User: My target is a sugar metabolism transcriptional regulator from Cyanophyceae, possibly just one domain of it, and my binder is an antibody Fv.

Target sequence: MILREVQDYLSQQGKASLAQMELHFRIDADALRGMLQQLVRKGRVRKLPIPPCCQGCVSCRPEQLEFYEWFTTESIRSTNQTCANKSS

Starting Fv: VH: QVQLPESGPRLVKPSETLSLTCSVSGESISSSIYQWTWIRQHPGKGLEWIGNIQPGGVTSYSPSLKTRLTISIDTSKNQFYLRLNSATAADTAVYYCARGGLVLTPGGLYDFVTDVWGQGTTVTVSS VL: DIVMTQSPLSLPVTPGEPASISCRSSQSAVDIDGITDLDWYLQKPGQSPQLLIYLASNRFSGVPDRFSGSGSGTYFTLKISRVEAEDVGVYYCMQRDFDPDTFGQGTKVEIK

Co-folded model of the target and the binder:
């Protein structure tokens, strides 16, 4: 059951972009959005705003900027630091 | 106590837009542990889910209404809205706004449950 | 759409006696975690609906323990162990497992 696998993935990862999930599951972004919308409506997952570090990325595909987070009461305070170039 | 009064015109002419406002009091509409819902009750029939909105603007719409339906939120006014274009007699109903609150399910999963309803407002679509 | 069918549609009761309302879904109402997203609402005369039972069997805060819900799959039951006069109204089941959310047609409970 693919919807269960997507839910389990997010519960383990905590947070993932649509692009990460597209690559991981080998499912196109539109199909994943439909599945994720169901989880968001149930309150299991929330869609995050575009991370500050990703603002202004003119070459990014939309699915690279769409982030989803496994919902917890602590997720209200989480940071938005999941963009590329995390090496220092 | 949280309260969800609905307001808007009680009579709408066919083909016009049905517009309703839900004014939330007693709590913040922007809280991430809530979602905000429109439900209607047809005369002599049962209840029908219309759609919902989460504070970040994410909406879900009933497939049968989707092409005519807009739900929006204004956090500064603590209100959310229903807009249903091209009204017909079939849209005559009592319209409720409602709150979806998070509950903890067995196994530690969260789930939205509609736990508070407004008083309802009757909208008649008639020429 | 999932069709929710309630039985009976009208239920005259005597105060102090038990009452039972059934709700059947056109498809199995179990989500991917084996949790049944089935809720029961009561709409008292002249009032809006109020939540009684969520997730098939959990009483909502403030709901008397004479109300209980049970069931799984396609068949669900709301029971009132001893009906009181304040329990009159229309009872609705609702499923949230599949889009769109859908309600049963209602069961009118009234004192005979």
């Amino acid at each position: 059951m693919i919807l269960r696998e997507v839910q389990d993935y997010l519960s383990q990862q905590g947070k993932a972009s649509l692009a990460q999930m597209e690559l991981h599951f080998r499912i196109d972004a539109d199909a994943l959005r439909g599945m994720l919308q169901q989880l968001v409506r149930k309150g299991r997952v929330r869609k995050l705003p575009i991370p500050p570090c990703c603002q202004g990325c003119v070459s990014c595909r939309p699915e690279q900027l769409e982030f989803y987070e496994w919902f917890t009461t602590e997720s209200i305070r989480s940071t938005n630091q999941t963009c590329a170039n995390k090496s220092s | 106590q949280v309260q969800l009064p609905e307001s808007g015109p009680r009579l709408v002419k066919p083909s016009e837009t049905l517009s309703l406002t839900c004014s939330v009091s007693g709590e913040s509409i922007s809280s991430s542990i809530y979602q905000w819902t429109w439900i209607r009750q047809h005369p002599g029939k049962g209840l029908e889910w219309i759609g919902n909105i989460q504070p970040g603007g994410v909406t879900s719409y009933s497939p049968s209404l989707k092409t005519r339906l807009t739900i929006s939120i204004d956090t500064s006014k603590n209100q959310f809205y229903l807009r249903l274009n091209s009204a017909t007699a079939a849209d005559t109903a009592v319209y409720y706004c409602a709150r979806g609150g998070l509950v903890l399910t067995p196994g530690g999963l969260y789930d939205f449950v509609t736990d508070v309803w407004g008083q309802g407002t009757t909208v008649t679509v008639s020429s | 759409d999932i069709v929710m069918t309630q039985s009976p549609l009208s239920l005259p009761v005597t105060p102090g006696e038990p009452a039972s309302i059934s709700c059947r879904s056109s498809q199995s109402a179990v989500d991917i975690d084996g949790i049944t997203d089935l809720d029961w609402y009561l709409q008292k005369p002249g009032q809006s609906p109020q939540l009684l039972i969520y997730l098939a069997s959990n009483r909502f805060s403030g709901v008397p323990d004479r109300f209980s819900g049970s069931g799984s799959g396609t068949y669900f039951t709301l029971k009132i162990s001893r009906v009181e006069a304040e329990d009159v109204g229309v009872y609705y089941c609702m499923q949230r497992d599949f889009d769109p959310d859908t309600f049963g047609q209602g069961t009118k409970v009234e004192i005979k």

What is the site like?

Model: It centres on Q37 through R46, a positively charged stretch running from a helix through a loop into a strand. The N-terminus and W70 through I76 flank it. Binder residues carry H: or L: for the heavy or light chain, numbered sequentially along each, and unprefixed residues are the target's. All structures and binding effects here are computed, so they would need checking by experiment.

User: I need a binder at least as good as the starting design. Does the H:L109I variant clear that bar?

Model: Yes, it is predicted to surpass it and becomes the running best. This CDR-H3 residue rests against R44 and W70 both before and after. Isoleucine branches closer to the backbone, which may settle the loop. Elsewhere, H:S32 gains a hydrogen bond to R46 and H:L102 reaches G43.

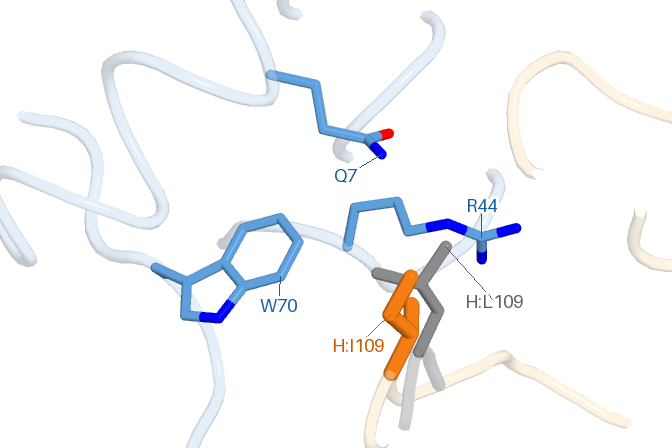
H:L109I beside Q7, R44 and W70, with the old side chain gray, the new one orange and target residues blue. Only one of the repeated predictions is pictured each time, with dashes for its possible hydrogen bonds; the description keeps to bonds found in a majority of the models.

User: What does L:P100L do to binding?

Model: It strengthens predicted binding and is carried forward. The CDR-L3 proline makes no lasting target contact, whereas leucine hydrogen-bonds to R41 through its backbone. Removing the proline ring frees a backbone NH and lets the loop adjust, which may matter more than the leucine side chain. H:N52 also gains a hydrogen bond to R41 and H:D111 a salt bridge to K42, though L:D99 loses its salt bridge to R41.

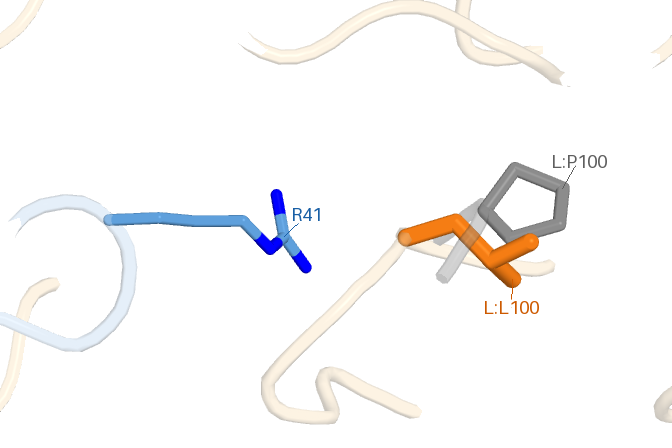
L:P100L shown with R41.

User: Does the H:L102D variant outperform the running best?

Model: No, it is predicted to underperform badly. The CDR-H3 leucine lies against G43, F71 and I76, and with aspartate the complex cannot be placed reliably. Burying a charge on that nonpolar patch is probably costly, even on a positively charged target.

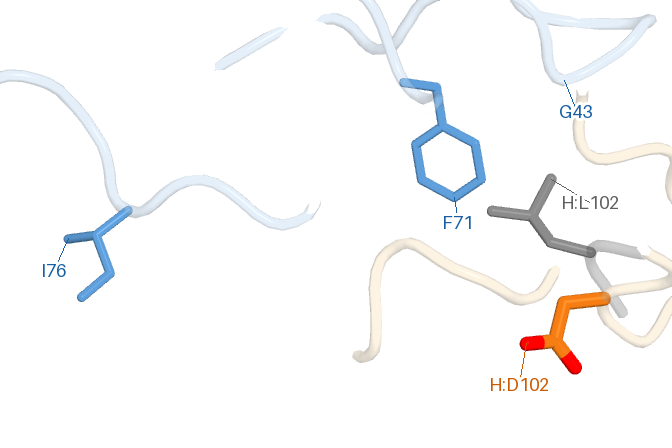
H:L102D shown with G43, F71 and I76.

User: Is H:Q54R+H:Y110F+L:D97E at least as good as the running best?

Model: No, it falls far short in the prediction. In the running best, H:Q54 in CDR-H2 hydrogen-bonds to the V40 backbone, H:Y110 in CDR-H3 to R44 and T73, and L:D97 in CDR-L3 to R41. The variant has no trustworthy binding arrangement. An added arginine may be unwelcome on this basic surface, but no single edit can be blamed.

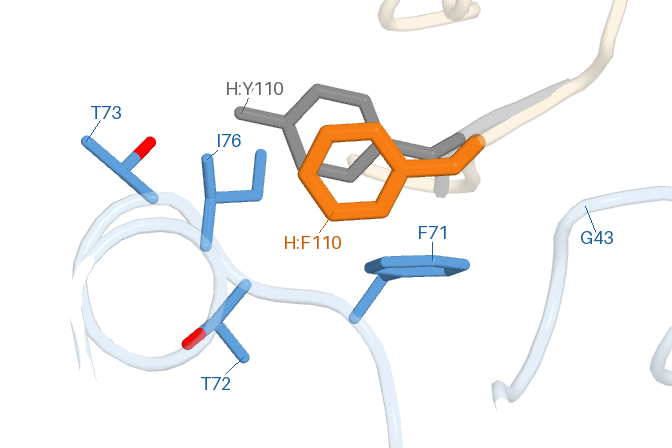
H:Y110F with G43, F71, T72, T73 and I76, the variant overlaid on the earlier design's pose.

User: How does H:I109V affect binding?

Model: It strengthens modelled binding, giving a new running best. By now the isoleucine touches only R44, while valine reaches both R44 and W70, and H:D111 settles against K42. Together with the earlier edit here, this suggests that a compact, beta-branched side chain fits well.

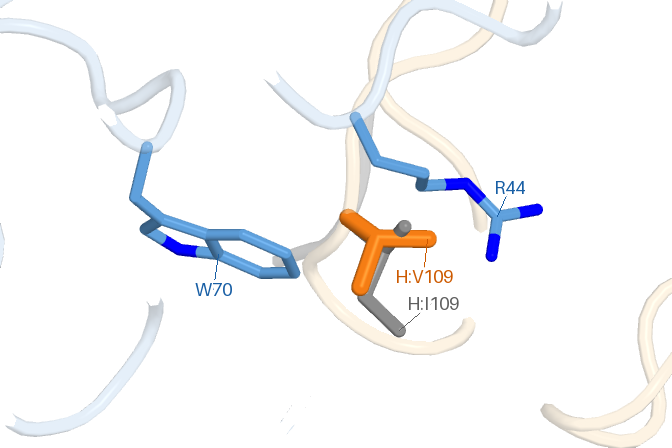
H:I109V shown with R44 and W70.

User: Does H:N52R beat the running best?

Model: No, its predicted binding is far weaker. The CDR-H2 asparagine hydrogen-bonds to R41, while arginine finds no stable partner on the target. L:D99 regains its salt bridge, but L:D97 loses R41, L:F98 loses L39 and H:V58 loses K47. A long, positive side chain probably crowds and repels R41.

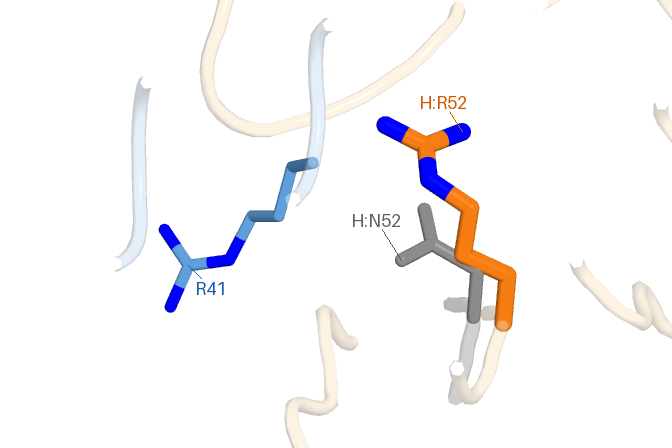
H:N52R shown with R41.

User: Does H:I33F+H:Y110F+L:I32D clear the bar set by the running best?

Model: No, it is computed to fall well short. H:33 in CDR-H1 shifts from I76 to F71, and H:110 loses both its contact with I76 and its hydrogen bond to T73. L:32 in CDR-L1 keeps its backbone bond to R4 but stops packing against L3 and R4. Lost nonpolar contact may outweigh a new salt bridge from L:D33 to R4, though the edits' effects cannot be separated.

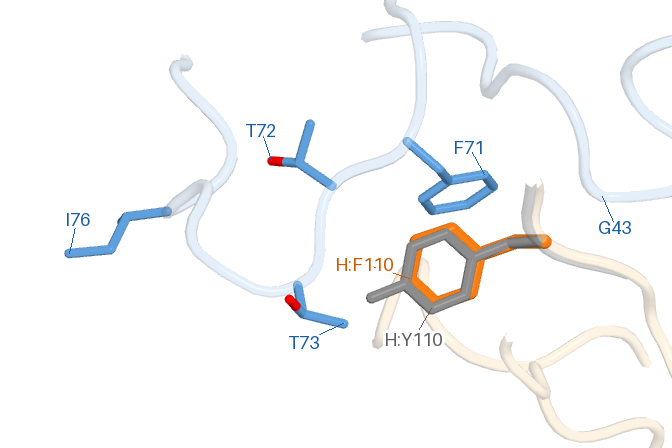
H:Y110F shown with G43, F71, T72, T73 and I76.

User: What does H:D111E+L:I32F+L:I35V do to binding?

Model: It strengthens predicted binding, and all three edits join the running best. In CDR-H3, the longer glutamate lies along K42 and R44, keeping the salt bridge to R44 but giving up the one to K42. In CDR-L1, phenylalanine extends the contact with L3 and R4 to M1 and Q7, while L:35 only grazes R44 either way. Broader packing is a plausible reason, but the credit belongs to the set.

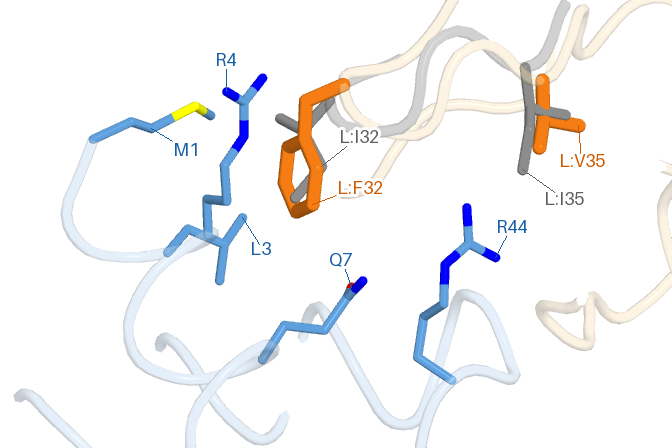
L:I32F and L:I35V shown with M1, L3, R4, Q7 and R44.

User: Does H:Y110F on its own outperform the running best?

Model: No, they are predicted to perform alike, so tyrosine stays. Removing the hydroxyl costs the hydrogen bond to T73, but the ring still covers F71, T72 and I76, and the backbone still bonds to R44. The hydroxyl seems dispensable, which points toward the other edits, or their combination, in the earlier variants containing H:Y110F.

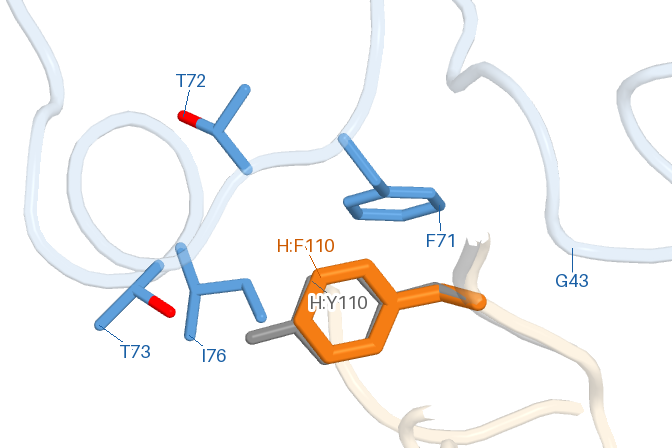
H:Y110F shown with G43, F71, T72, T73 and I76.

User: Is L:R96H at least as good as the running best?

Model: Yes, it matches it in the prediction, without replacing it. The CDR-L3 arginine puts a positive charge near K42. Histidine relieves that and makes a backbone hydrogen bond to K42, but H:E111 stops packing against R44. The changes may cancel.

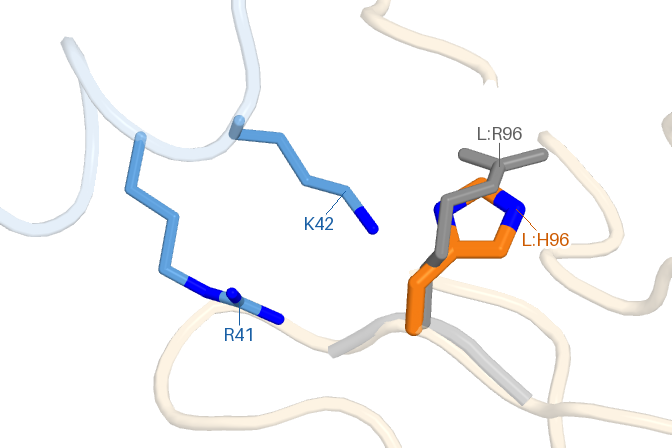
L:R96H shown with R41 and K42.

User: What effect does L:D99T have on binding?

Model: Nothing notable; predicted binding holds steady, and the running best is unchanged. The CDR-L3 aspartate hydrogen-bonds to Q38 and, through its backbone, to R41. Threonine simply leans on Q38. Those bonds may add little, perhaps because several neighbours also hold R41.

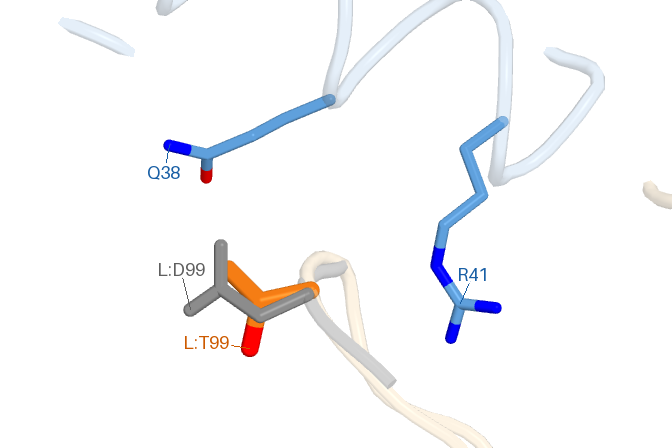
L:D99T shown with Q38 and R41.

User: Does H:I33T do better than the running best?

Model: No, their computed binding is similar, and isoleucine stays. Both side chains touch I76 from CDR-H1. Threonine keeps the beta-branched shape and a methyl group, which is apparently enough here.

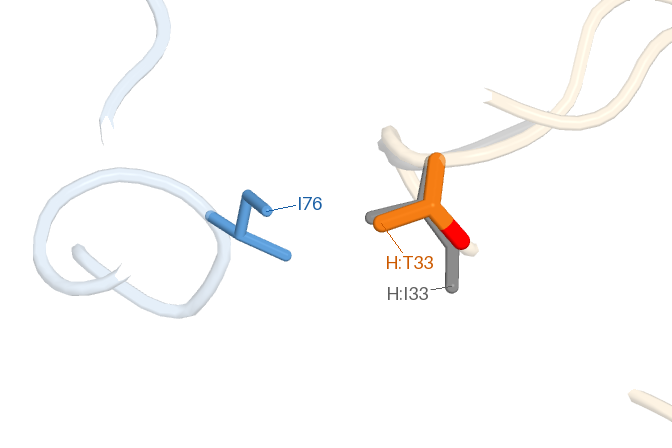
H:I33T shown with I76.

User: Does the L:F98H variant clear the running best's bar?

Model: No, it is predicted to fall short. The CDR-L3 phenylalanine nestles among L3, Q38, L39 and K42. Histidine keeps only Q38 and the backbone bond to R41, so the smaller, more polar ring seems to fill the space poorly. L:F32 picks up L39 and K42, but H:Q35 and H:N52 lose their hydrogen bonds to R41.

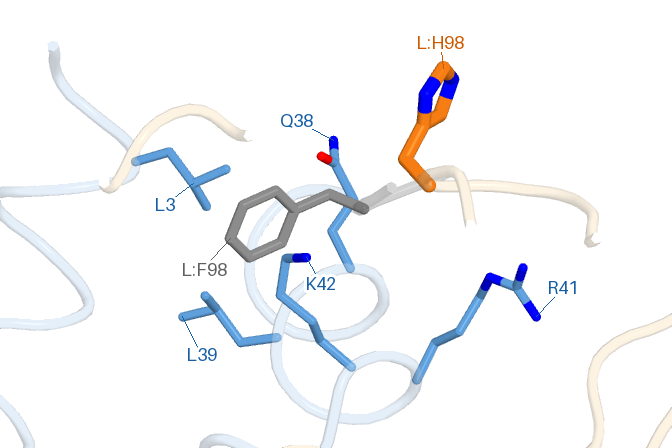
L:F98H shown with L3, Q38, L39, R41 and K42.

User: And what does L:F98Q do to binding?

Model: It weakens predicted binding, so phenylalanine stays. Glutamine likewise keeps Q38 and the backbone bond while letting go of L3, L39 and K42, and the same heavy-chain bonds to R41 disappear. Both substitutions suggest that a large hydrophobic group here helps align the wider interface.

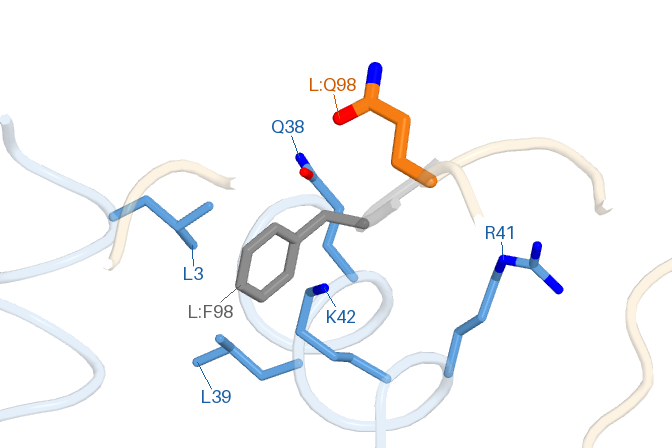
L:F98Q shown with L3, Q38, L39, R41 and K42.

User: Does H:Q35E+H:V109Q+H:F112E outperform the running best?

Model: No, it underperforms by a wide margin in the prediction. In the running best, H:Q35 in CDR-H1 hydrogen-bonds to the R41 backbone. In CDR-H3, H:V109 meets R44 and W70, while H:F112 covers G43 and pairs backbone to backbone with K42. The variant yields no dependable model of the complex. Losing hydrophobic side chains and glutamine's hydrogen-bond donor could each hurt, but their shares are unknown.

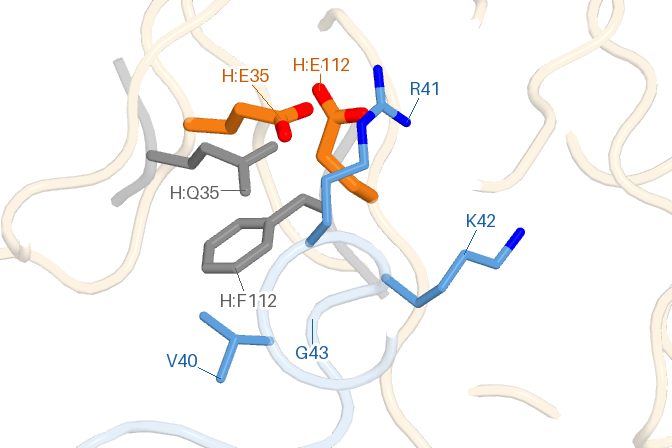
H:F112E and H:Q35E shown with V40, R41, K42 and G43.

User: Is L:F32W at least as good as the running best?

Model: Yes, it is predicted to match it, and phenylalanine is retained. Tryptophan covers the same M1, L3, R4 and Q7 from CDR-L1, exchanging the backbone bond to R4 for a hydrogen bond to Q7. There appears to be room for the larger ring, but no reward.

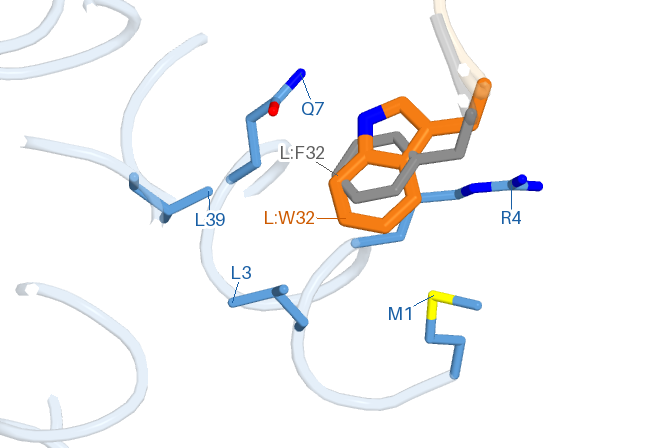
L:F32W shown with M1, L3, R4, Q7 and L39.

User: Which design is best overall?

Model: The one carrying H:L109V+H:D111E+L:I32F+L:I35V+L:P100L. It is predicted to bind far better than the start, with a confidently modelled interface.

Final Fv: VH: QVQLPESGPRLVKPSETLSLTCSVSGESISSSIYQWTWIRQHPGKGLEWIGNIQPGGVTSYSPSLKTRLTISIDTSKNQFYLRLNSATAADTAVYYCARGGLVLTPGGVYEFVTDVWGQGTTVTVSS VL: DIVMTQSPLSLPVTPGEPASISCRSSQSAVDFDGVTDLDWYLQKPGQSPQLLIYLASNRFSGVPDRFSGSGSGTYFTLKISRVEAEDVGVYYCMQRDFDLDTFGQGTKVEIK

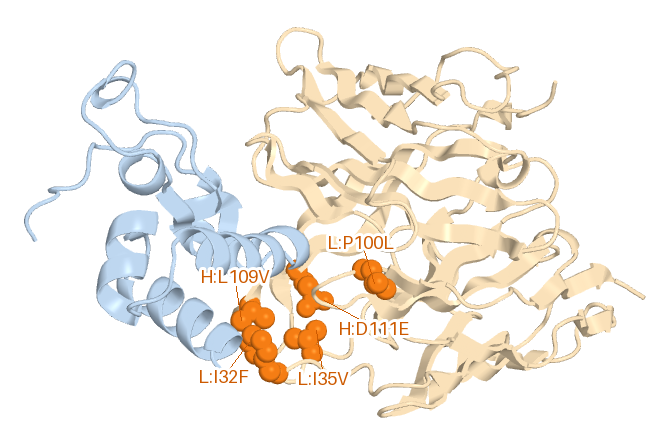
The whole final complex, with the target pale blue, the binder pale orange and side chains that differ from the start as orange spheres.

User: So what does this target want from a binder?

Model: The predictions favor a polar grip on R41, K42 and R44, flanked by hydrophobic packing. R41 is held by the amides of H:Q35 and H:N52, acidic L:D101 and the CDR-L3 backbone, where leucine is preferred to proline at L:100. Acidic L:D31, L:D33, L:D37 and H:E111 pair with K42 or R44.

Around that core, they favor leucine at H:102, small beta-branched valine at H:109 and phenylalanine at L:98. Either aromatic tried works at H:110 and at L:32, and H:F112 covers G43. H:33, L:96 and L:99 tolerate the substitutions tried singly.

They disfavor arginine at H:52, polar replacements at L:98 and an acid at H:102. Negative charge appears to suit this target where it meets a basic side chain, and to hurt where it displaces nonpolar packing.